Mutating a nanobody against a DUF1488 family protein

The target is a DUF1488 family protein from Burkholderiales.

Target sequence: MQFEECTEGPFRIYAGAVEAPLGEGYIAALVVRRIDDGTPRGAETFRDESLACGYRWGTARDAQFYAMRRARQIINRELSTNP

Starting nanobody, numbered sequentially along the chain: EVQLQASGGGFVQPGGSLRLSCAASGSILLLFGVGWFRQAPGKEREFVSAISFGSSSTSYYADSVKGRFTISRDNSKNTVYLQMNSLRAEDTATYYCAPWSSSYGGPFSGYWGQGTQVTVSS

In silico complex, binder last:
Amino acid sequence: MQFEECTEGPFRIYAGAVEAPLGEGYIAALVVRRIDDGTPRGAETFRDESLACGYRWGTARDAQFYAMRRARQIINRELSTNP
Amino acid sequence: EVQLQASGGGFVQPGGSLRLSCAASGSILLLFGVGWFRQAPGKEREFVSAISFGSSSTSYYADSVKGRFTISRDNSKNTVYLQMNSLRAEDTATYYCAPWSSSYGGPFSGYWGQGTQVTVSS
């Protein structure tokens, strides 16, 4: 599973896995930006490069899957409060 | 899929210089740092240098290259450079660049391209 870069509605999602030192698995990382404000880069809505308090996933795929699931939760909450 | 492209390798004599380039086709370099790694045949991939993203970026170097290598970023070209001076035979390796998390100090998985060969020999 490669780094996920995709658009969902007015949001751009950057979700991936960081290699932990000593081969101790992978750390889930997430950045979400809102791109409907007319700026070239949008505005950063969320950033955490050590999701789940730095939990170590056994594969990059599992870390990336968690990051994507978290991204959708964040987007749904953001749309509910700032449509 | 975002891919980083390393280039600028070649053959050089000991004491010589090369400049490597790491260019991205997407926005990844605007959001994350870049790390340089190298691997010689039969050896593990090792960290060389990294630069964090942002206006107050910080540069990092492995002890074996401090004072000889300089990492820099050109935001207008979406490119990171590794200037390698005073090259030694032990610097011979394939050099790779990858997006790099400054929060944890490690590379993002899945971004290793083909790399660029650096050979230092008489």

Every structure and outcome here is computed rather than measured.

The binder's Y111, in CDR3, packs against target F3. Should Y111F be considered a gain-of-binding mutant?

Prediction: Yes, it gains binding and becomes the baseline. F111 keeps F3 and also reaches target M1, suggesting that the ring supplies this contact without needing a hydroxyl.

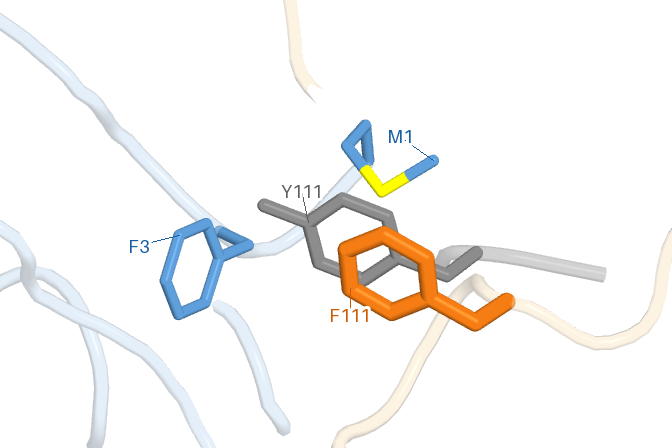
Y111F beside target M1 and F3, with the old side chain gray, the new one orange and target residues blue. Only one of the repeated predictions is pictured each time, with dashes for its possible hydrogen bonds; the text counts only contacts that most of the models share.

In CDR1, L31 rests on target Y14, and its backbone hydrogen-bonds to target R47. Does L31R push predicted affinity up or down?

Prediction: Sharply down, with no reliable bound structure. The new positive charge is probably repelled by the target's nearby R33, R41 and R47. The baseline keeps leucine.

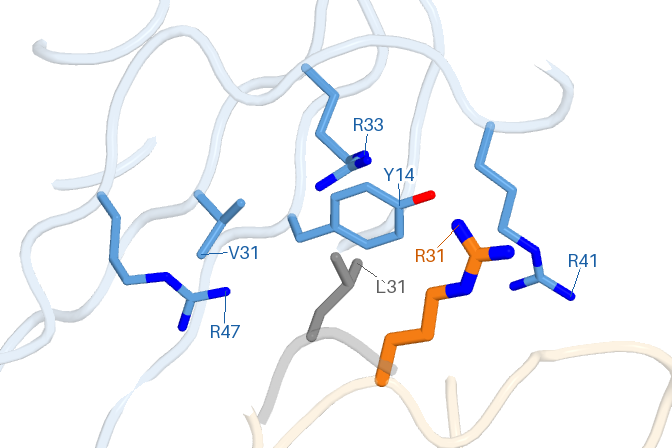
L31R overlaid on the earlier pose, near target Y14, R33, R41 and R47.

F108, in CDR3, lies against target F3, G16, V18 and A29. What verdict would you give F108Y?

Prediction: Favourable; binding goes up, and this mutant becomes the baseline. Y108 preserves those contacts and adds a hydrogen bond to target E49, the likely source of the gain. Binder S101 also settles against E49, while S109 shifts its packing from target A17 to E19.

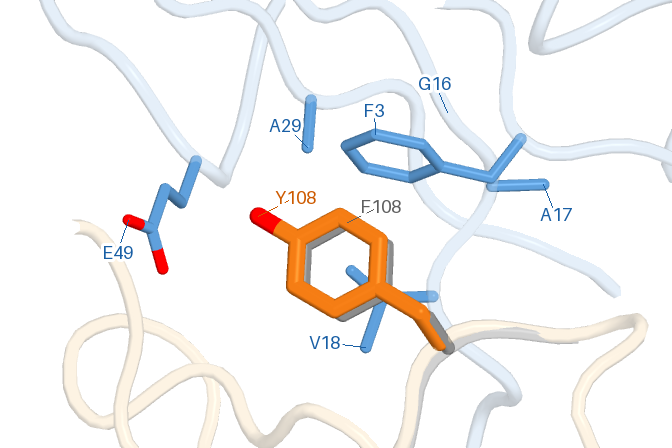
F108Y among target F3, G16, V18, A29 and E49.

Y108 now combines nonpolar packing with a hydrogen bond to target E49. What happens to binding with Y108K?

Prediction: Binding decreases greatly, and no convincing complex forms. Lysine could pair with a glutamate, but its flexible, charged chain seems a poor substitute for a ring on this mostly nonpolar patch. Tyrosine stays.

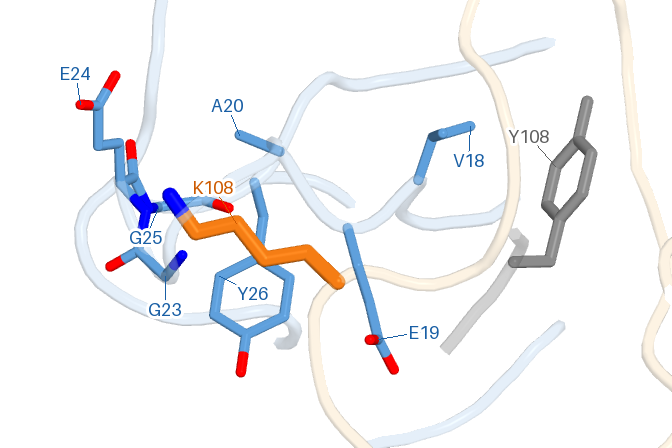
Y108K overlaid on the earlier pose, near target V18, E19, A20 and Y26.

S109, in CDR3, hydrogen-bonds to the backbone of target A17 through both backbone and side chain, and touches target E19 and Y26. Good or bad for binding: S109A?

Prediction: Good, and it is carried forward. A109 retains the backbone bond and packs against A17 and Y26, where a methyl group may fit better than a hydroxyl. Other shifts could contribute: binder V2 bonds to target Q2, P99 meets target F3, and Y104 trades target V18, A20 and R56 for S50.

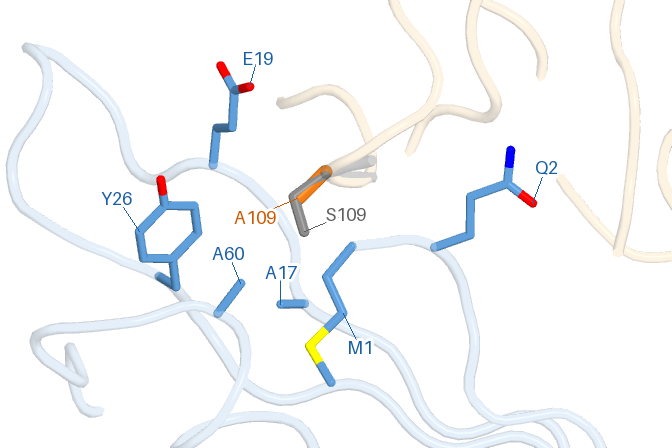
S109A beside target A17, E19 and Y26.

Y108 still covers target F3, G16, V18 and A29 and bonds to E49. Is Y108V an upgrade or a downgrade?

Prediction: A large downgrade, leaving the binding arrangement uncertain, so Y108 remains. Valine is nonpolar but probably too short to span the patch. Taken together, the mutants here point to a need for an aromatic ring.

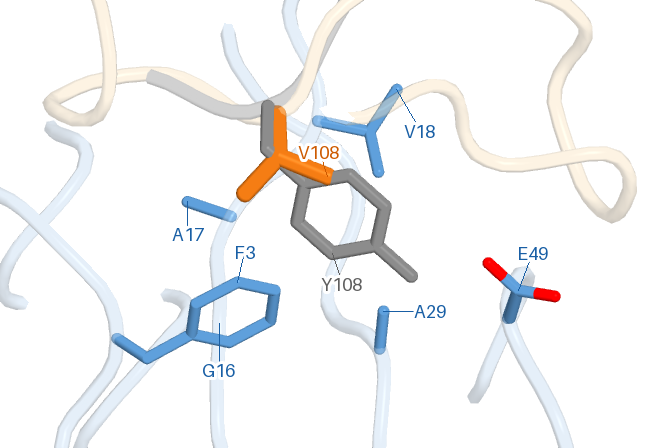
Y108V overlaid on the earlier pose, among target F3, V18, A29 and E49.

Y104, in CDR3, contacts target P21, I27, S50 and G54. Does Y104L count as a gain-of-binding mutant?

Prediction: No, it loses binding and is dropped. L104 keeps I27 and picks up V18 but gives up the rest, suggesting that the broader ring bridges these target loops better. The binder's V2 and S101 also lose contacts.

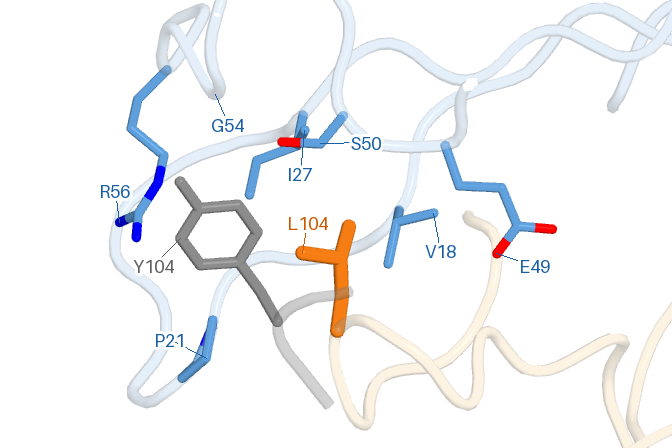
Y104L near target V18, P21, I27, S50 and G54.

F53, in CDR2, leans on target R47. Which way does F53W move predicted affinity?

Prediction: Neither direction, it seems, so phenylalanine stays. W53 contacts the same arginine. Either ring can lie against it, and the larger one finds no new partner.

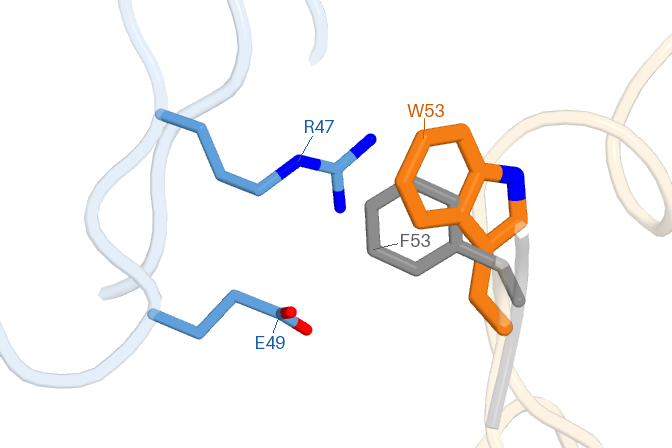
F53W beside target R47 and E49.

L30, in CDR1, only grazes target R41. What is your verdict on L30W?

Prediction: Strongly unfavourable; binding goes down, no dependable complex emerges, and the mutation is discarded. So light a contact does not explain the loss, though tryptophan's bulk may crowd the interface or distort CDR1.

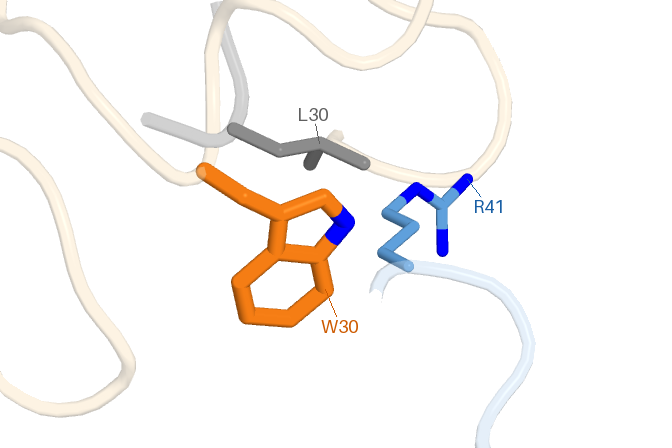
L30W overlaid on the earlier pose, beside target R41.

S101, in CDR3, sits against target V18 and E49. If S101G is introduced, what happens to binding?

Prediction: Binding decreases, so serine is kept. G101 makes only faint contact with either residue, and a new backbone bond from binder S102 to E49 apparently fails to compensate. Glycine may leave a gap and loosen the loop.

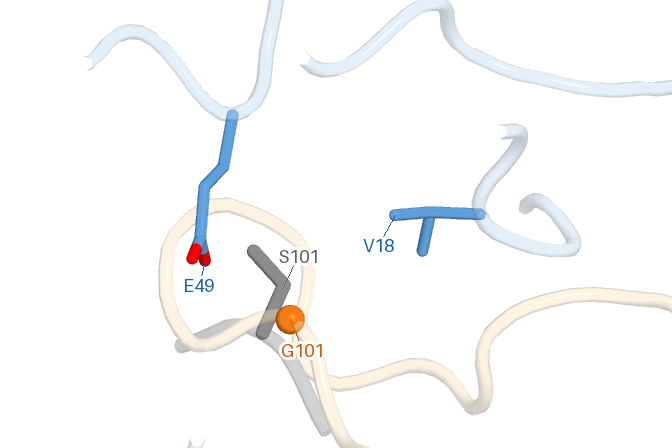
S101G beside target V18 and E49.

F32, in CDR1, packs against target F3, Y14 and V31. Is F32L good or bad for binding?

Prediction: Very bad; the binder has no trustworthy placement, and F32 stays. This aromatic, nonpolar cluster probably needs a broad, flat ring, which leucine cannot supply.

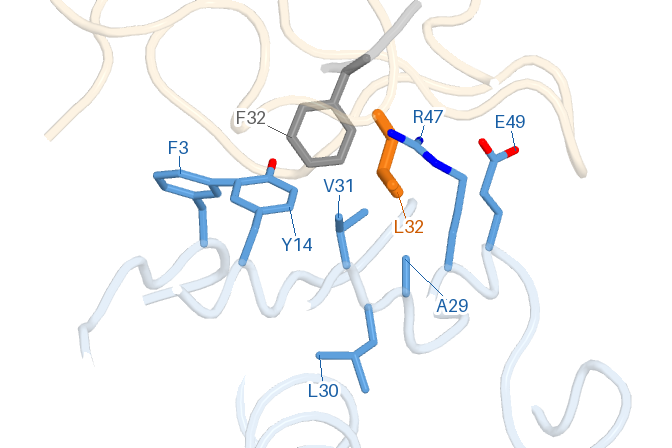
F32L among target F3, Y14 and V31.

G106, in CDR3, brushes target V18 and E19. Would G106D be an upgrade or a downgrade?

Prediction: A severe downgrade, without a credible bound structure. Aspartate may be repelled by E19, or the loop may need a backbone shape that favours glycine. The baseline is unchanged.

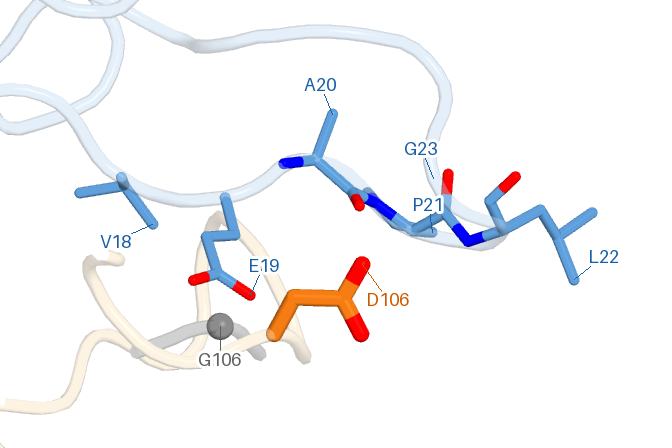
G106D overlaid on the earlier pose, near target V18, E19 and P21.

The binder's F111 now touches target Q2 and F3. Should F111Y be considered a gain-of-binding mutant?

Prediction: No, binding is neutral, and F111 is retained. Y111 makes the same contacts. Phenylalanine's earlier advantage thus seems to depend on the surrounding design, with either ring serving in this one.

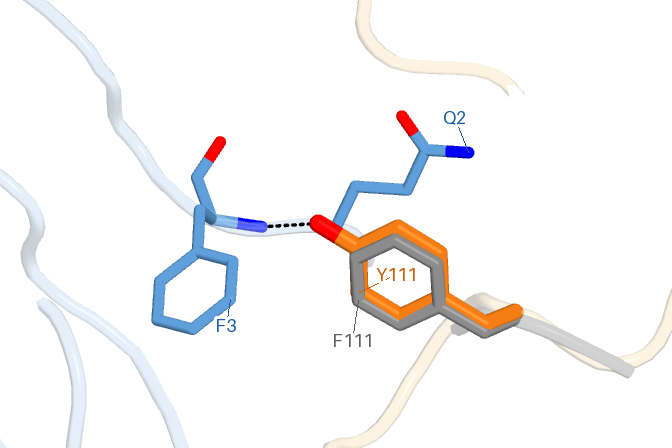
F111Y beside target Q2 and F3.

L30 lightly touches target R41, F53 rests on target R47, and S103, in CDR3, skims target E49 and S50. Do L30E, F53W and S103V together push predicted affinity up or down?

Prediction: Far down, with no reliable complex, and none is kept. F53W was neutral alone, which casts suspicion on the other mutations or on the combination, but this mutant cannot separate them. Placing glutamate near an arginine evidently guarantees no benefit.

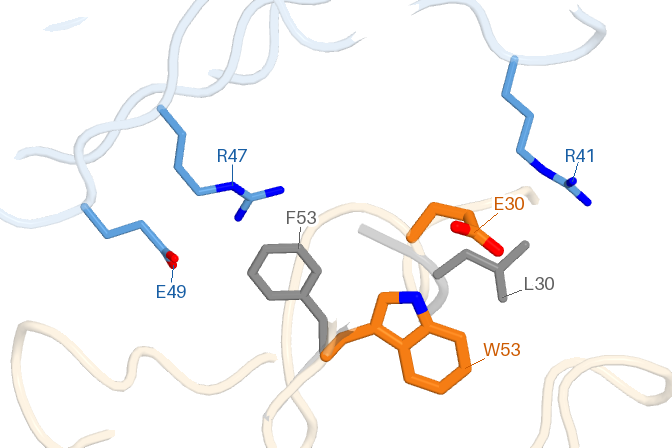
L30E and F53W overlaid on the earlier pose, near target R41, R47 and E49.

L30 still makes only glancing contact with target R41. What verdict would you give L30A?

Prediction: Neutral; binding is flat, and leucine stays. A30 grazes R41 just as lightly. The position appears to tolerate trimming much better than tryptophan's added bulk.

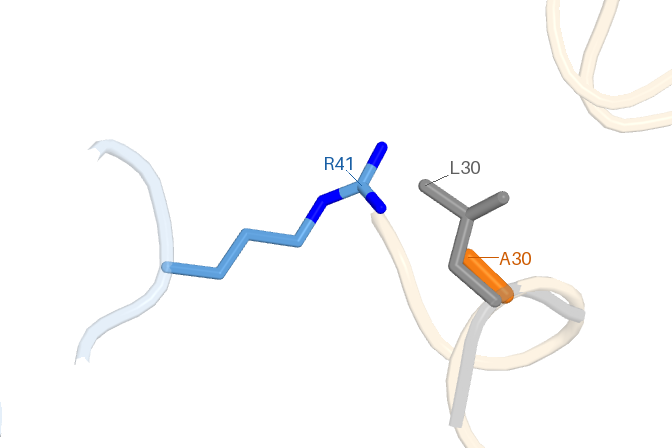
L30A beside target R41.

L31 packs against target Y14 and R33 and bonds through its backbone to R47. S103 skims target E49 and S50, while P107, in CDR3, rests on target E19 and shares a backbone bond with it. What happens to binding with L31F, S103V and P107G together?

Prediction: Binding increases, and all three are carried forward. F31 keeps leucine's contacts and adds target R41, plausibly because an uncharged ring packs well against arginines. V103 remains peripheral, and G107 keeps the backbone bond but loses the packing. Binder V2 trades its Q2 bond for packing on target F3 and E5, and I28 reaches target Y14, while Y104 and F111 each lose a contact. No single mutation can be credited.

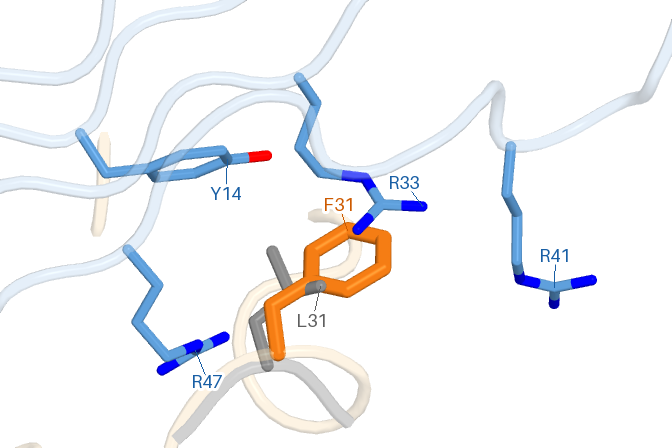
L31F among target Y14, R33, R41 and R47.

This mutant is the best overall, carrying L31F, S103V, P107G, F108Y, S109A and Y111F. It is predicted to bind far better than the starting nanobody, with a confidently modelled interface.

Final sequence: EVQLQASGGGFVQPGGSLRLSCAASGSILLFFGVGWFRQAPGKEREFVSAISFGSSSTSYYADSVKGRFTISRDNSKNTVYLQMNSLRAEDTATYYCAPWSSVYGGGYAGFWGQGTQVTVSS

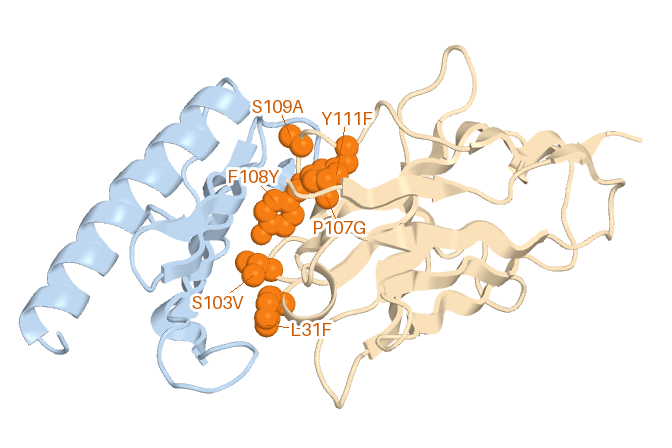
The final complex, with the target pale blue, the binder pale orange and side chains that differ from the start as orange spheres.

For this target, the predictions favour aromatic rings at the binder's main contacts. Y108 covers target F3, G16, V18 and A29 while bonding to E49, F32 meets target F3, Y14 and V31, and Y104 spans target P21, I27 and S50. Either ring tested serves at binder positions 53 and 111, and position 31 suits an uncharged, hydrophobic side chain among the target's arginines.

They also favour small residues between the CDR3 rings: serine at 101 to reach target E49, glycine at 106 and alanine at 109. The backbones of binder residues 107 and 109 pair with target E19 and A17, and framework R45 forms a salt bridge with E19. The changes to avoid are aliphatic replacements for the rings at 32, 104 and 108, positive charge at 31 or 108, aspartate at 106, glycine at 101 and tryptophan at 30.